The starting design is an 87-residue helical minibinder that lays its third and fourth helices against a mostly helical face of its target, a STAS domain-containing protein from an unclassified Chamaesiphon. All structures and binding effects described here are computed predictions, not measurements.

Target sequence: MAAPLKIIKPAGRIDSVKANELCNQVSALLATGNNQVLLDMTDVCSIDSSGLSALIIALKMLRTAGGNLYLCSIAAPVRDLLNLTRMDRLFEQPQDSQFEHDRQDTKYSGLKSC

Starting design: DLEELIREIRRSLEKLSGKLSRRERRAFERLLRRVSPENIVDENFGFLVGFLAMLMSKERLSERDKRELRRVYDRVIDFVEEVLRER

Co-folded model of the target and the binder:
Amino acid sequence: MAAPLKIIKPAGRIDSVKANELCNQVSALLATGNNQVLLDMTDVCSIDSSGLSALIIALKMLRTAGGNLYLCSIAAPVRDLLNLTRMDRLFEQPQDSQFEHDRQDTKYSGLKSC
Amino acid sequence: DLEELIREIRRSLEKLSGKLSRRERRAFERLLRRVSPENIVDENFGFLVGFLAMLMSKERLSERDKRELRRVYDRVIDFVEEVLRER
């Protein structure tokens, strides 16, 4: 029924190097028949313009294959940037980033590793 | 219709012209010249939205100016959605 969900977990700053790695990882997963990808952003502290473009490119690659790209565990700096740029309209959002009042925010005590 | 988007963005920034430095205006014009339908979904998308985000963070822009920039973001995302639908 549900296609298997593959997880990619980048860390640190998503710069041009990490952006290329992300796109390569998505390509490799598509080549082996996987089109459902979760990007676990737990360890991501920032993202630059190359990273933003890579998110869109990865989303397009996966949707063209009938799948999707999901983002989860987005720390505040990255979440705020995605909301500011309206990129939240393009992705299925992690529920915690959308529920300002319903979140269990006692869990964010160790978010700033960058 | 990328040309229409660029004209709308340029019009919106002209409404802010007295509040942007000359350096900011030049950087924006250079960015717009590089944008094309073929590359807006790649590196140029990130640079465009990153530039707009930098403008949004400027304290000398009023709330009205920031609402105009948000409208520009919406138009950019509308265009990206069209490209992502891929015909």
């Amino acid at each position: 029924m549900a296609a298997p969900l593959k997880i990619i977990k980048p860390a640190g700053r998503i710069d041009s190097v990490k952006a290329n790695e992300l796109c390569n990882q998505v390509s490799a997963l598509l080549a082996t028949g996987n089109n459902q990808v979760l990007l676990d952003m737990t360890d991501v502290c920032s993202i630059d313009s190359s990273g933003l473009s890579a998110l869109i490119i990865a989303l397009k690659m996966l949707r063209t294959a009938g799948g999707n790209l999901y983002l989860c565990s987005i720390a505040a700096p990255v979440r705020d940037l995605l909301n500011l740029t309206r990129m939240d309209r393009l992705f299925e959002q992690p529920q915690d980033s959308q529920f300002e009042h319903d979140r269990q925010d006692t869990k964010y005590s160790g978010l700033k590793s960058c | 219709d990328l040309e229409e988007l660029i004209r709308e963005i340029r019009r919106s920034l002209e409404k802010l012209s007295g509040k942007l430095s000359r350096r900011e205006r030049r950087a924006f014009e250079r960015l717009l010249r590089r944008v094309s339908p073929e590359n807006i979904v790649d590196e140029n998308f990130g640079f465009l939205v990153g530039f707009l985000a930098m403008l949004m963070s400027k304290e000398r822009l009023s709330e009205r100016d920031k609402r105009e920039l948000r409208r520009v973001y919406d138009r950019v995302i509308d265009f990206v959605e069209e490209v992502l639908r891929e015909r």

Near the start of binder helix 3, Asp42, Glu43 and Gly46 make backbone hydrogen bonds with target Ser53. Binder Phe45 rests against target Ile56 and Met87, while binder Phe47, Val49 and Met56 meet target Ser49, Thr85 and Leu84, respectively.

On binder helix 4, Tyr73 and Ile77 cover the target stretch from Thr85 to Leu90. Binder Asp74, Asp78 and Glu81 form salt bridges with target Arg89, and Asp74 also pairs with target Arg86, which lies near the like charge of binder Arg70. The binder's own Leu84 sits against target Leu59 and Lys60. Each step makes substitutions in the best design so far.

Step 1 combines E43F, M56V, Y73K and D78E, for a large predicted loss. The variant cannot be placed reliably on the target, so its contacts are unknown. One possible cause is that Y73K replaces a ring lying against target Thr85 and Arg86 with a positive charge, which the arginine would repel.

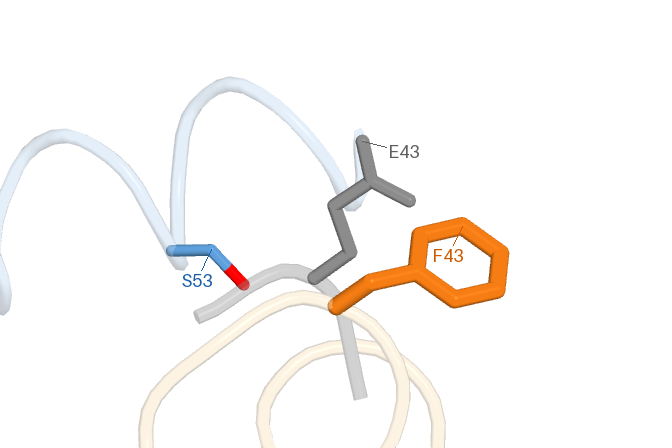
E43F near target Ser53, overlaid on the earlier pose, with the old side chain gray, the new one orange and target residues blue. These views use one predicted model apiece and draw its polar contacts as dashes; the text goes by what most predictions agree on, which may be fewer bonds.

In step 2, V41L, E43P, V49A and D74P are predicted to impair binding severely. No dependable pose emerges. Proline lacks the backbone NH that helices use for hydrogen bonding, so D74P may distort helix 4 while also removing the charge that pairs with target Arg86 and Arg89. The other substitutions may contribute.

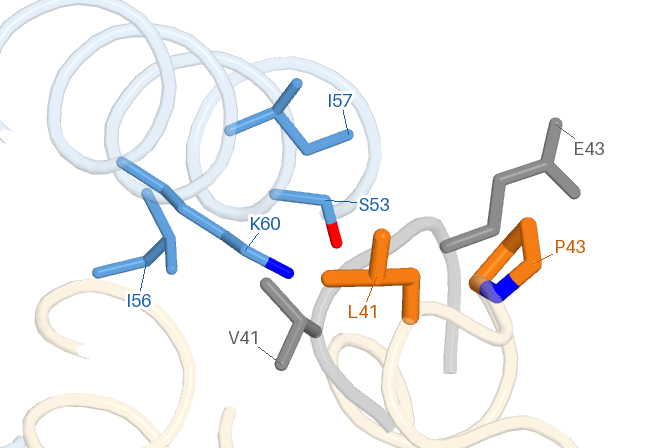
V41L and E43P, overlaid on the earlier pose, with target Ser53, Ile56, Ile57 and Lys60.

Step 3 makes E81Q alone and comes out far behind in the prediction. Binder Glu81 pairs with target Arg89 and leans on target Leu90; with glutamine, the complex has no trustworthy arrangement. Glutamine is nearly the same size but neutral, which suggests that the negative charge matters here.

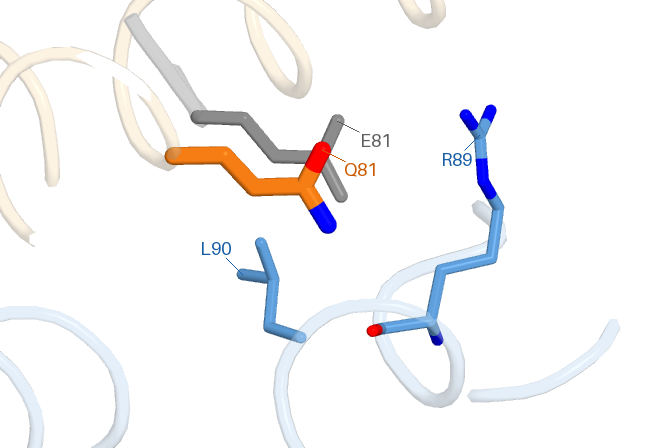
E81Q beside target Arg89 and Leu90.

G50Y, in step 4, is predicted to strengthen binding. Glycine at this helix 3 position makes no lasting contact, whereas tyrosine reaches target Asp48 and Ser49. The ring probably helps by covering unused surface, and replacing a flexible glycine may also steady the helix. G50Y is carried forward.

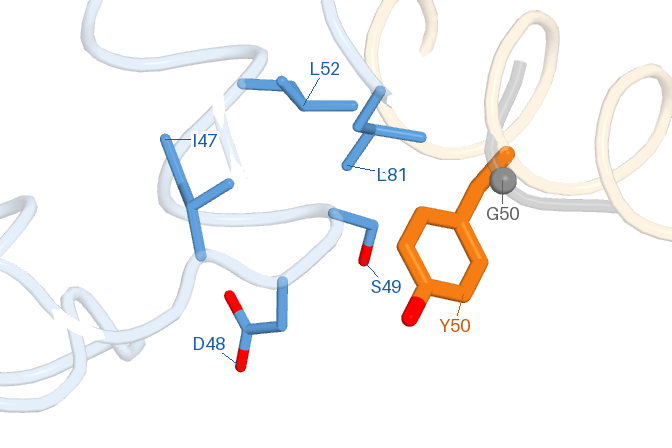
G50Y with target Ile47, Asp48, Ser49, Leu52 and Leu81.

Step 5 brings F47Q, Y73I, I77V and V80L, a predicted gain. Binder position 47 trades packing against target Ser49 for a backbone hydrogen bond with target Ser53. On helix 4, the smaller Ile73 keeps target Thr85 and Arg86 but lets go of Leu84, and binder Val77 keeps target Arg86, Arg89 and Leu90 but gives up Met87. Binder Leu80 touches target Leu90, as the valine did.

Helix 3 adjusts too: binder Val49, Tyr50 and Ala53 pick up target Met87, Leu81 and Thr85, respectively, while binder Asp42 loses its hydrogen bond and Phe45 its packing. The helices may be settling into a better fit, though no single substitution can take the credit. All four are kept.

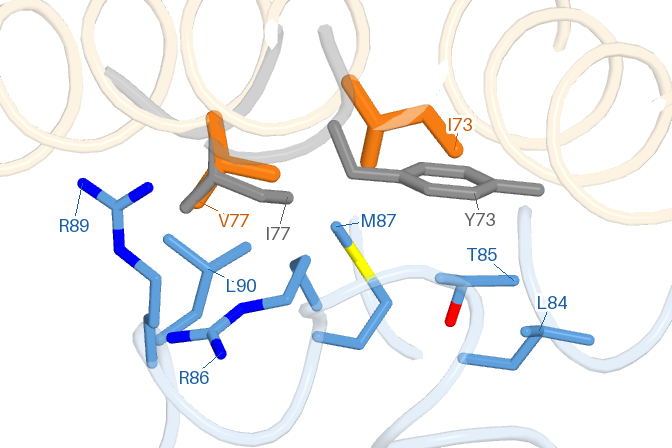
I77V and Y73I against target Leu84, Thr85, Arg86, Met87, Arg89 and Leu90.

With D42H, Y50S, M56R and E81D, step 6 is predicted to weaken binding greatly. The pose is uncertain, leaving only the old contacts to reason from. Serine removes a ring that now spans target Asp48, Ser49, Leu52 and Leu81, arginine puts charge by target Leu84, and aspartate shortens the reach toward target Arg89.

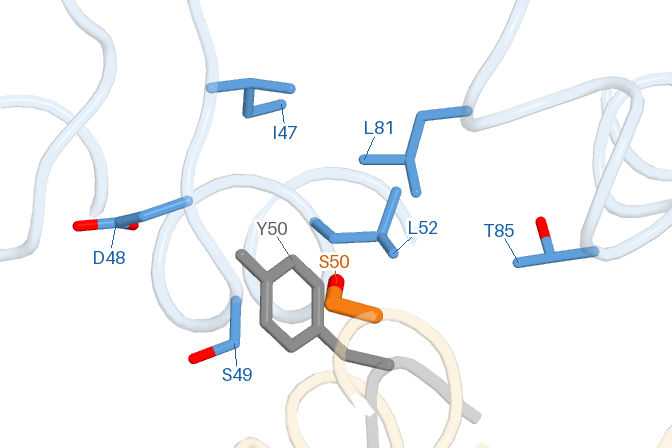
Y50S with target Asp48, Ser49, Leu52 and Leu81.

Step 7 tries E43Q, D74S, L80N and V83L, and the predicted loss is large. No convincing placement is found. Plausibly, D74S costs the salt bridges with target Arg86 and Arg89, while L80N offers a polar amide to the nonpolar target Leu90.

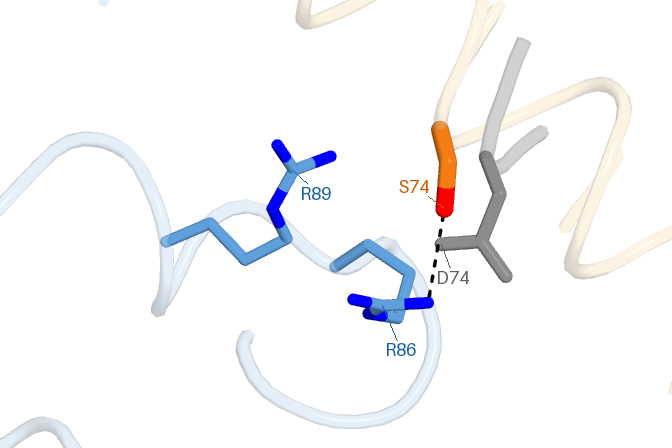
D74S beside target Arg86 and Arg89.

D78Q by itself, in step 8, is predicted to be harmful. Binder Asp78 forms a salt bridge with target Arg89, but glutamine finds no stable partner. That arginine also loses its backbone hydrogen bond with binder Asp74 and its packing with binder Val77. As in step 3, neutralizing an acid near it appears costly, though less so here.

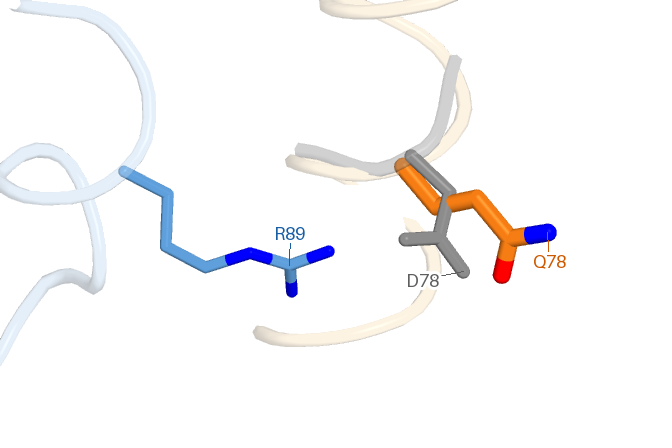
D78Q beside target Arg89.

Step 9 joins E43S, V49D, A53Y and L84K and comes out far behind in the prediction. The variant has no reliable pose. V49D puts a charge where valine lies against target Thr85 and Met87, and burying an unpaired charge is expensive. L84K brings a positive group toward target Lys60. Either could contribute.

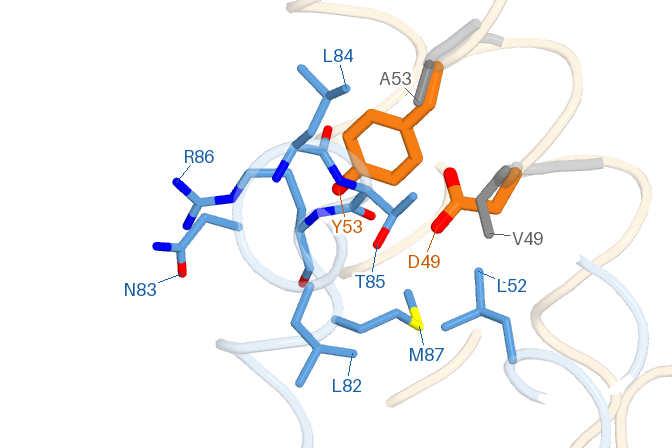
A53Y and V49D, overlaid on the earlier pose, with target Leu52, Leu84, Thr85 and Met87.

In step 10, Q47N, A53Y, D78Q and R87H are predicted to impair binding. Binder Tyr53 adds target Leu81 to the alanine's contacts, and binder His87 settles against target Arg63. However, the shorter Asn47 loses the hydrogen bond with target Ser53, binder Met56 leaves target Leu84, and Gln78 again lacks the salt bridge. Since D78Q is unfavorable alone, it may explain much of the result.

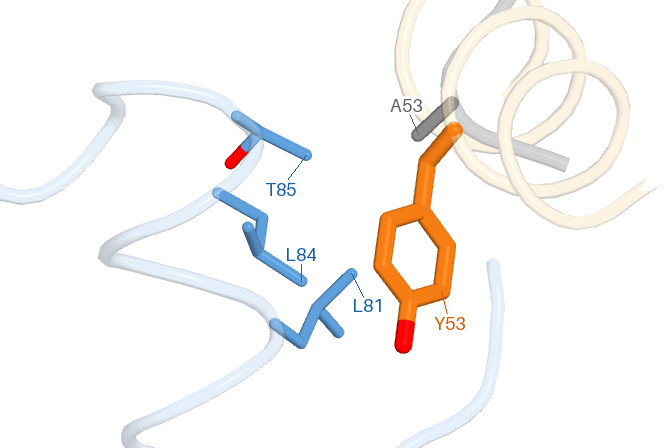
A53Y with target Leu81, Leu84 and Thr85.

E43A, Y50S, M56E and V77R give a large predicted loss in step 11. Binder Ala43 loses the hydrogen bond with target Ser53, Ser50 only grazes the patch that tyrosine covers, and Glu56 drops away from target Leu84. Binder Arg77 still packs, but brings its charge close to target Arg86 and Arg89. Lost packing and repulsion probably act together.

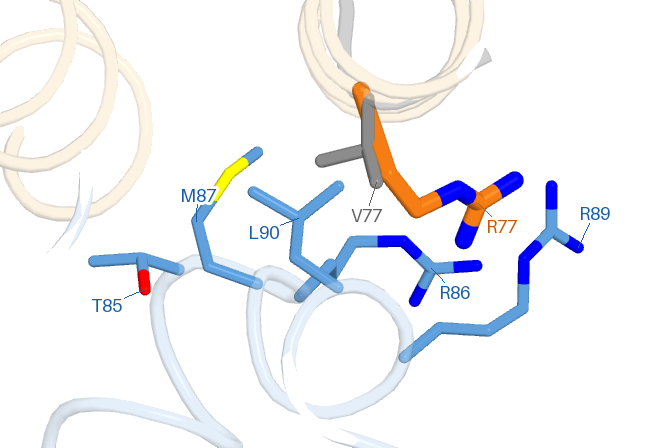
V77R among target Thr85, Arg86, Met87, Arg89 and Leu90.

Step 12, with D42E, A53I, D74E and D78T, is predicted to weaken binding sharply. Binder Glu42 gains a salt bridge with target Lys60, and binder Ile53 reaches target Leu81, which binder Tyr50 gives up. Meanwhile, binder Glu74 pairs only with target Arg86, and Thr78 holds nothing steadily. A new salt bridge elsewhere apparently does not make up for those lost at target Arg89.

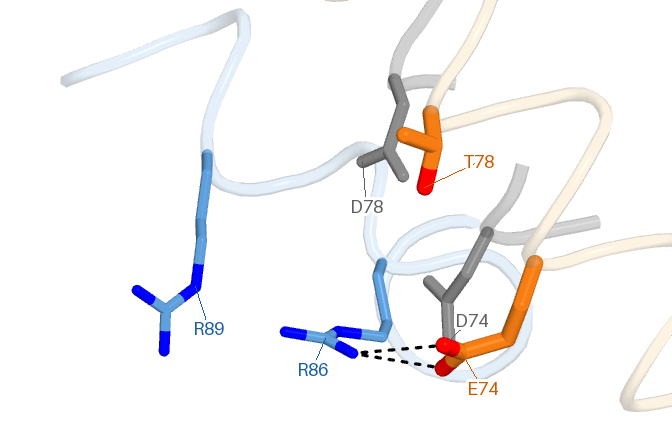
D74E and D78T with target Arg86 and Arg89.

The pair F45N and G46F, in step 13, comes out behind in the prediction. Binder position 45 has no persistent contact before or after. Phe46 presses against target Ser49, Leu52, Ser53 and Met87, where glycine hardly reaches the surface. The contacts do not explain the loss, a reminder that more contact need not mean a better design.

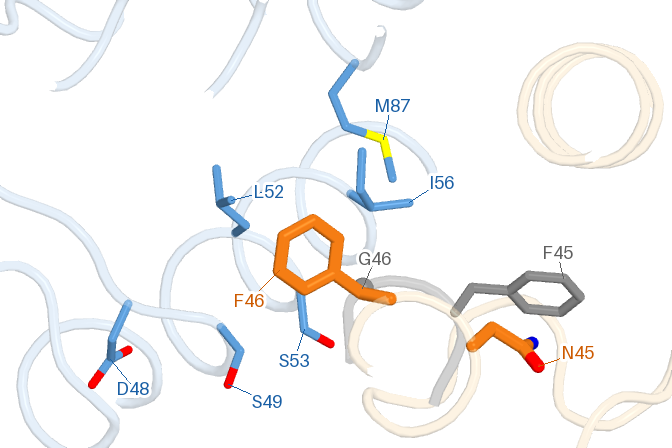
G46F and F45N with target Ser49, Leu52, Ser53, Ile56 and Met87.

Step 14 makes E43L, which is predicted to be harmless, leaving binding about the same. Leucine keeps the backbone hydrogen bond with target Ser53 and adds packing against it, so the glutamate's charge seems dispensable. With no clear advantage, the substitution is not kept.

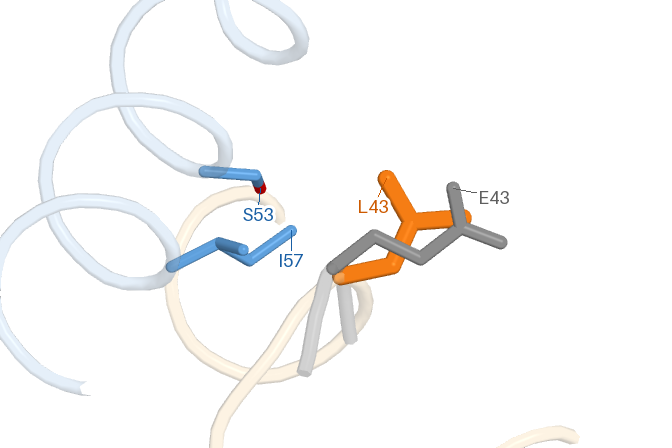
E43L near target Ser53 and Ile57.

For G46R and A53M in step 15, the predicted loss is large. The binder's position becomes uncertain. Both substitutions put long side chains where very small ones face the target, Gly46 near target Leu52, Ser53 and Ile56, and Ala53 against target Leu84 and Thr85. Crowding is a reasonable guess.

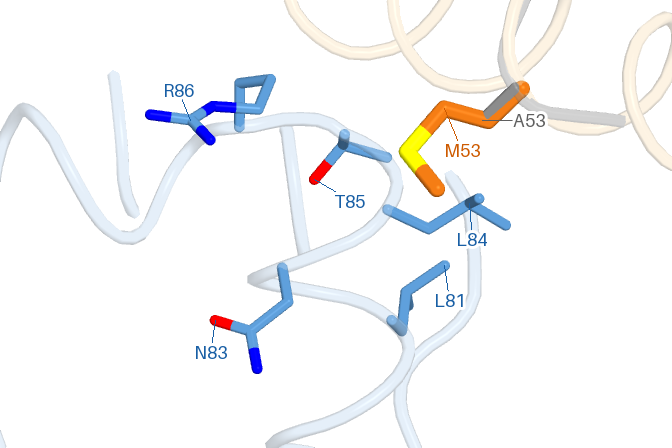
A53M, overlaid on the earlier pose, with target Leu81, Leu84 and Thr85.

Step 16 introduces E43D, A53R, V77R and L84R, together predicted to be very harmful. No credible complex results. Three nonpolar binder residues that pack against the target become arginines, facing a surface that already carries target Lys60, Arg86 and Arg89. Both bulk and repulsion are likely problems.

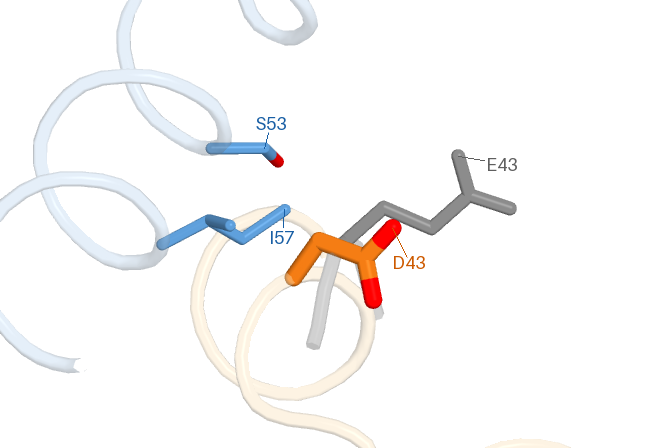
E43D, overlaid on the earlier pose, near target Ser53 and Ile57.

Y50V, A53P, D74G and L84M put step 17 far behind in the prediction. Without a reliable pose, the causes cannot be traced, but several are plausible. The tyrosine's broad coverage is removed, proline interrupts helix 3, and glycine removes the acid that pairs with target Arg86 and Arg89.

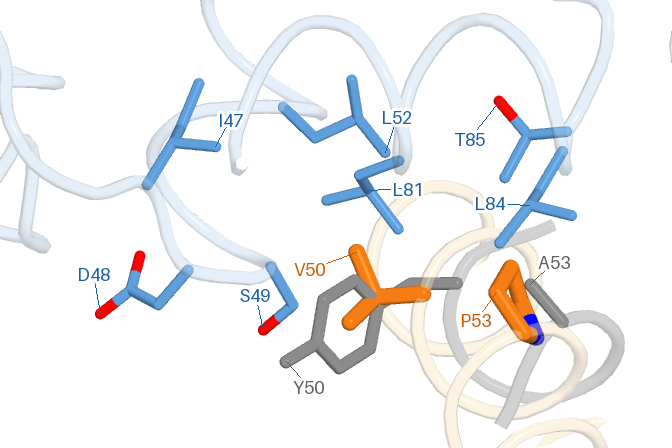
Y50V and A53P with target Asp48, Ser49, Leu52, Leu81, Leu84 and Thr85.

Step 18 pairs Y50S with V77I and is predicted to weaken binding. Restoring binder Ile77 recovers contact with target Met87. Binder Ser50, however, only brushes target Ser49 and Leu52, and binder Ala53 loses target Thr85. Given step 4, the missing ring is the likelier cause. The step 5 design remains the best design so far.

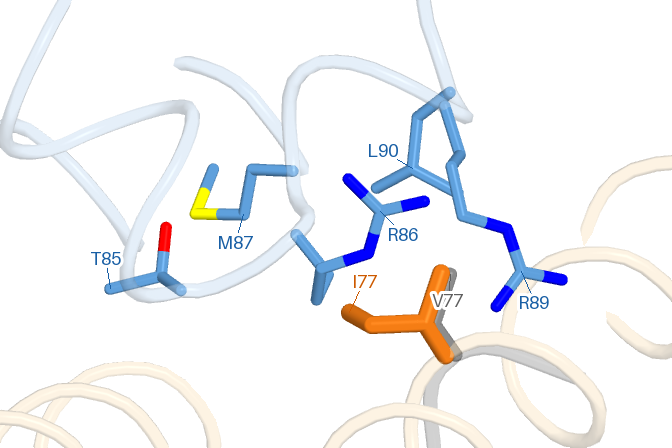
V77I with target Thr85, Arg86, Met87, Arg89 and Leu90.

In step 19, L31I and V49L are predicted to improve binding. Binder position 31, in helix 2, has no steady target contact in either form. Binder Leu49 meets target Thr85 and Met87, as valine did. Elsewhere, binder Leu80 gains target Ile56, and binder Glu81 stops packing against target Leu90. Leucine may fill the space better, and it favors helices more than valine does, but an indirect effect of L31I cannot be excluded. Both are kept.

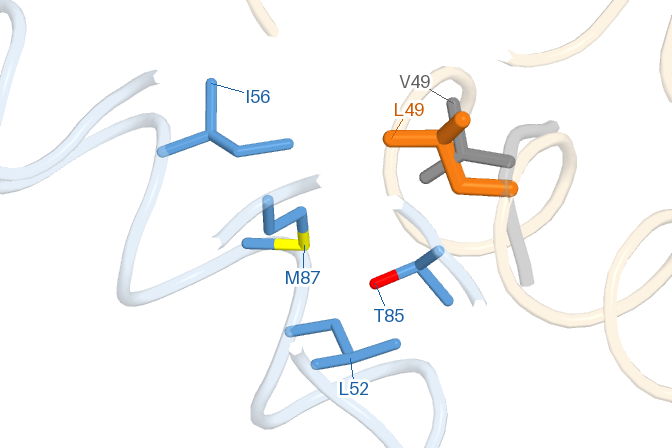
V49L with target Leu52, Ile56, Thr85 and Met87.

The step 19 design is the best overall and comes out far ahead of the start in the prediction, with a confidently modelled interface. It carries L31I, F47Q, V49L, G50Y, Y73I, I77V and V80L.

Final design: DLEELIREIRRSLEKLSGKLSRRERRAFERILRRVSPENIVDENFGQLLYFLAMLMSKERLSERDKRELRRVIDRVVDFLEEVLRER

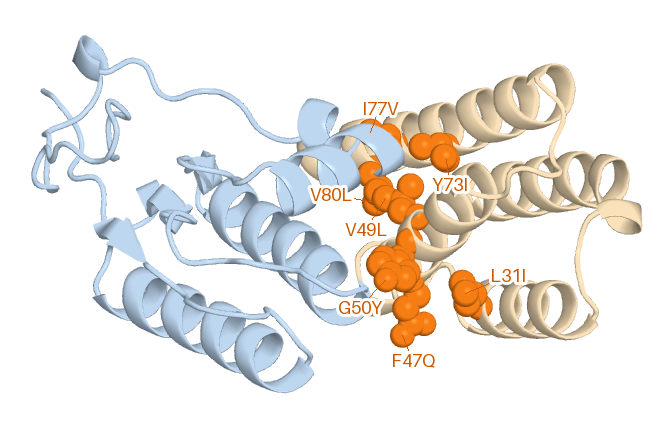
The whole final complex, with the target pale blue, the binder pale orange and side chains that differ from the start as orange spheres.

Against this target, the predictions favor a row of acids on binder helix 4: Asp74, Asp78 and Glu81 around target Arg89, with Asp74 also engaging target Arg86. Single substitutions support the charges at 78 and 81, while the case for 74 rests on contacts and combined changes. Beside the acids, the favored side chains are aliphatic, with binder Ile73, Val77, Leu80 and Leu84 running from target Thr85 across Leu90 to Leu59 and Lys60.

On binder helix 3, the predictions favor tyrosine at 50 to cover target Asp48, Ser49, Leu52 and Leu81, and a nonpolar residue such as leucine at 49 against target Thr85 and Met87. Binder Ala53 and Met56 cover target Leu84. Binder positions 43 and 46 make backbone hydrogen bonds with target Ser53, and 43 accepts leucine as readily as glutamate.

The predictions argue against neutralizing the helix 4 acids or shrinking binder Tyr50. With less certainty, since these changes only appear in combinations, they also disfavor bulk at binder positions 46 and 53, prolines in the contacting helices, charges at nonpolar packing positions, and positive side chains facing target Lys60, Arg86 or Arg89.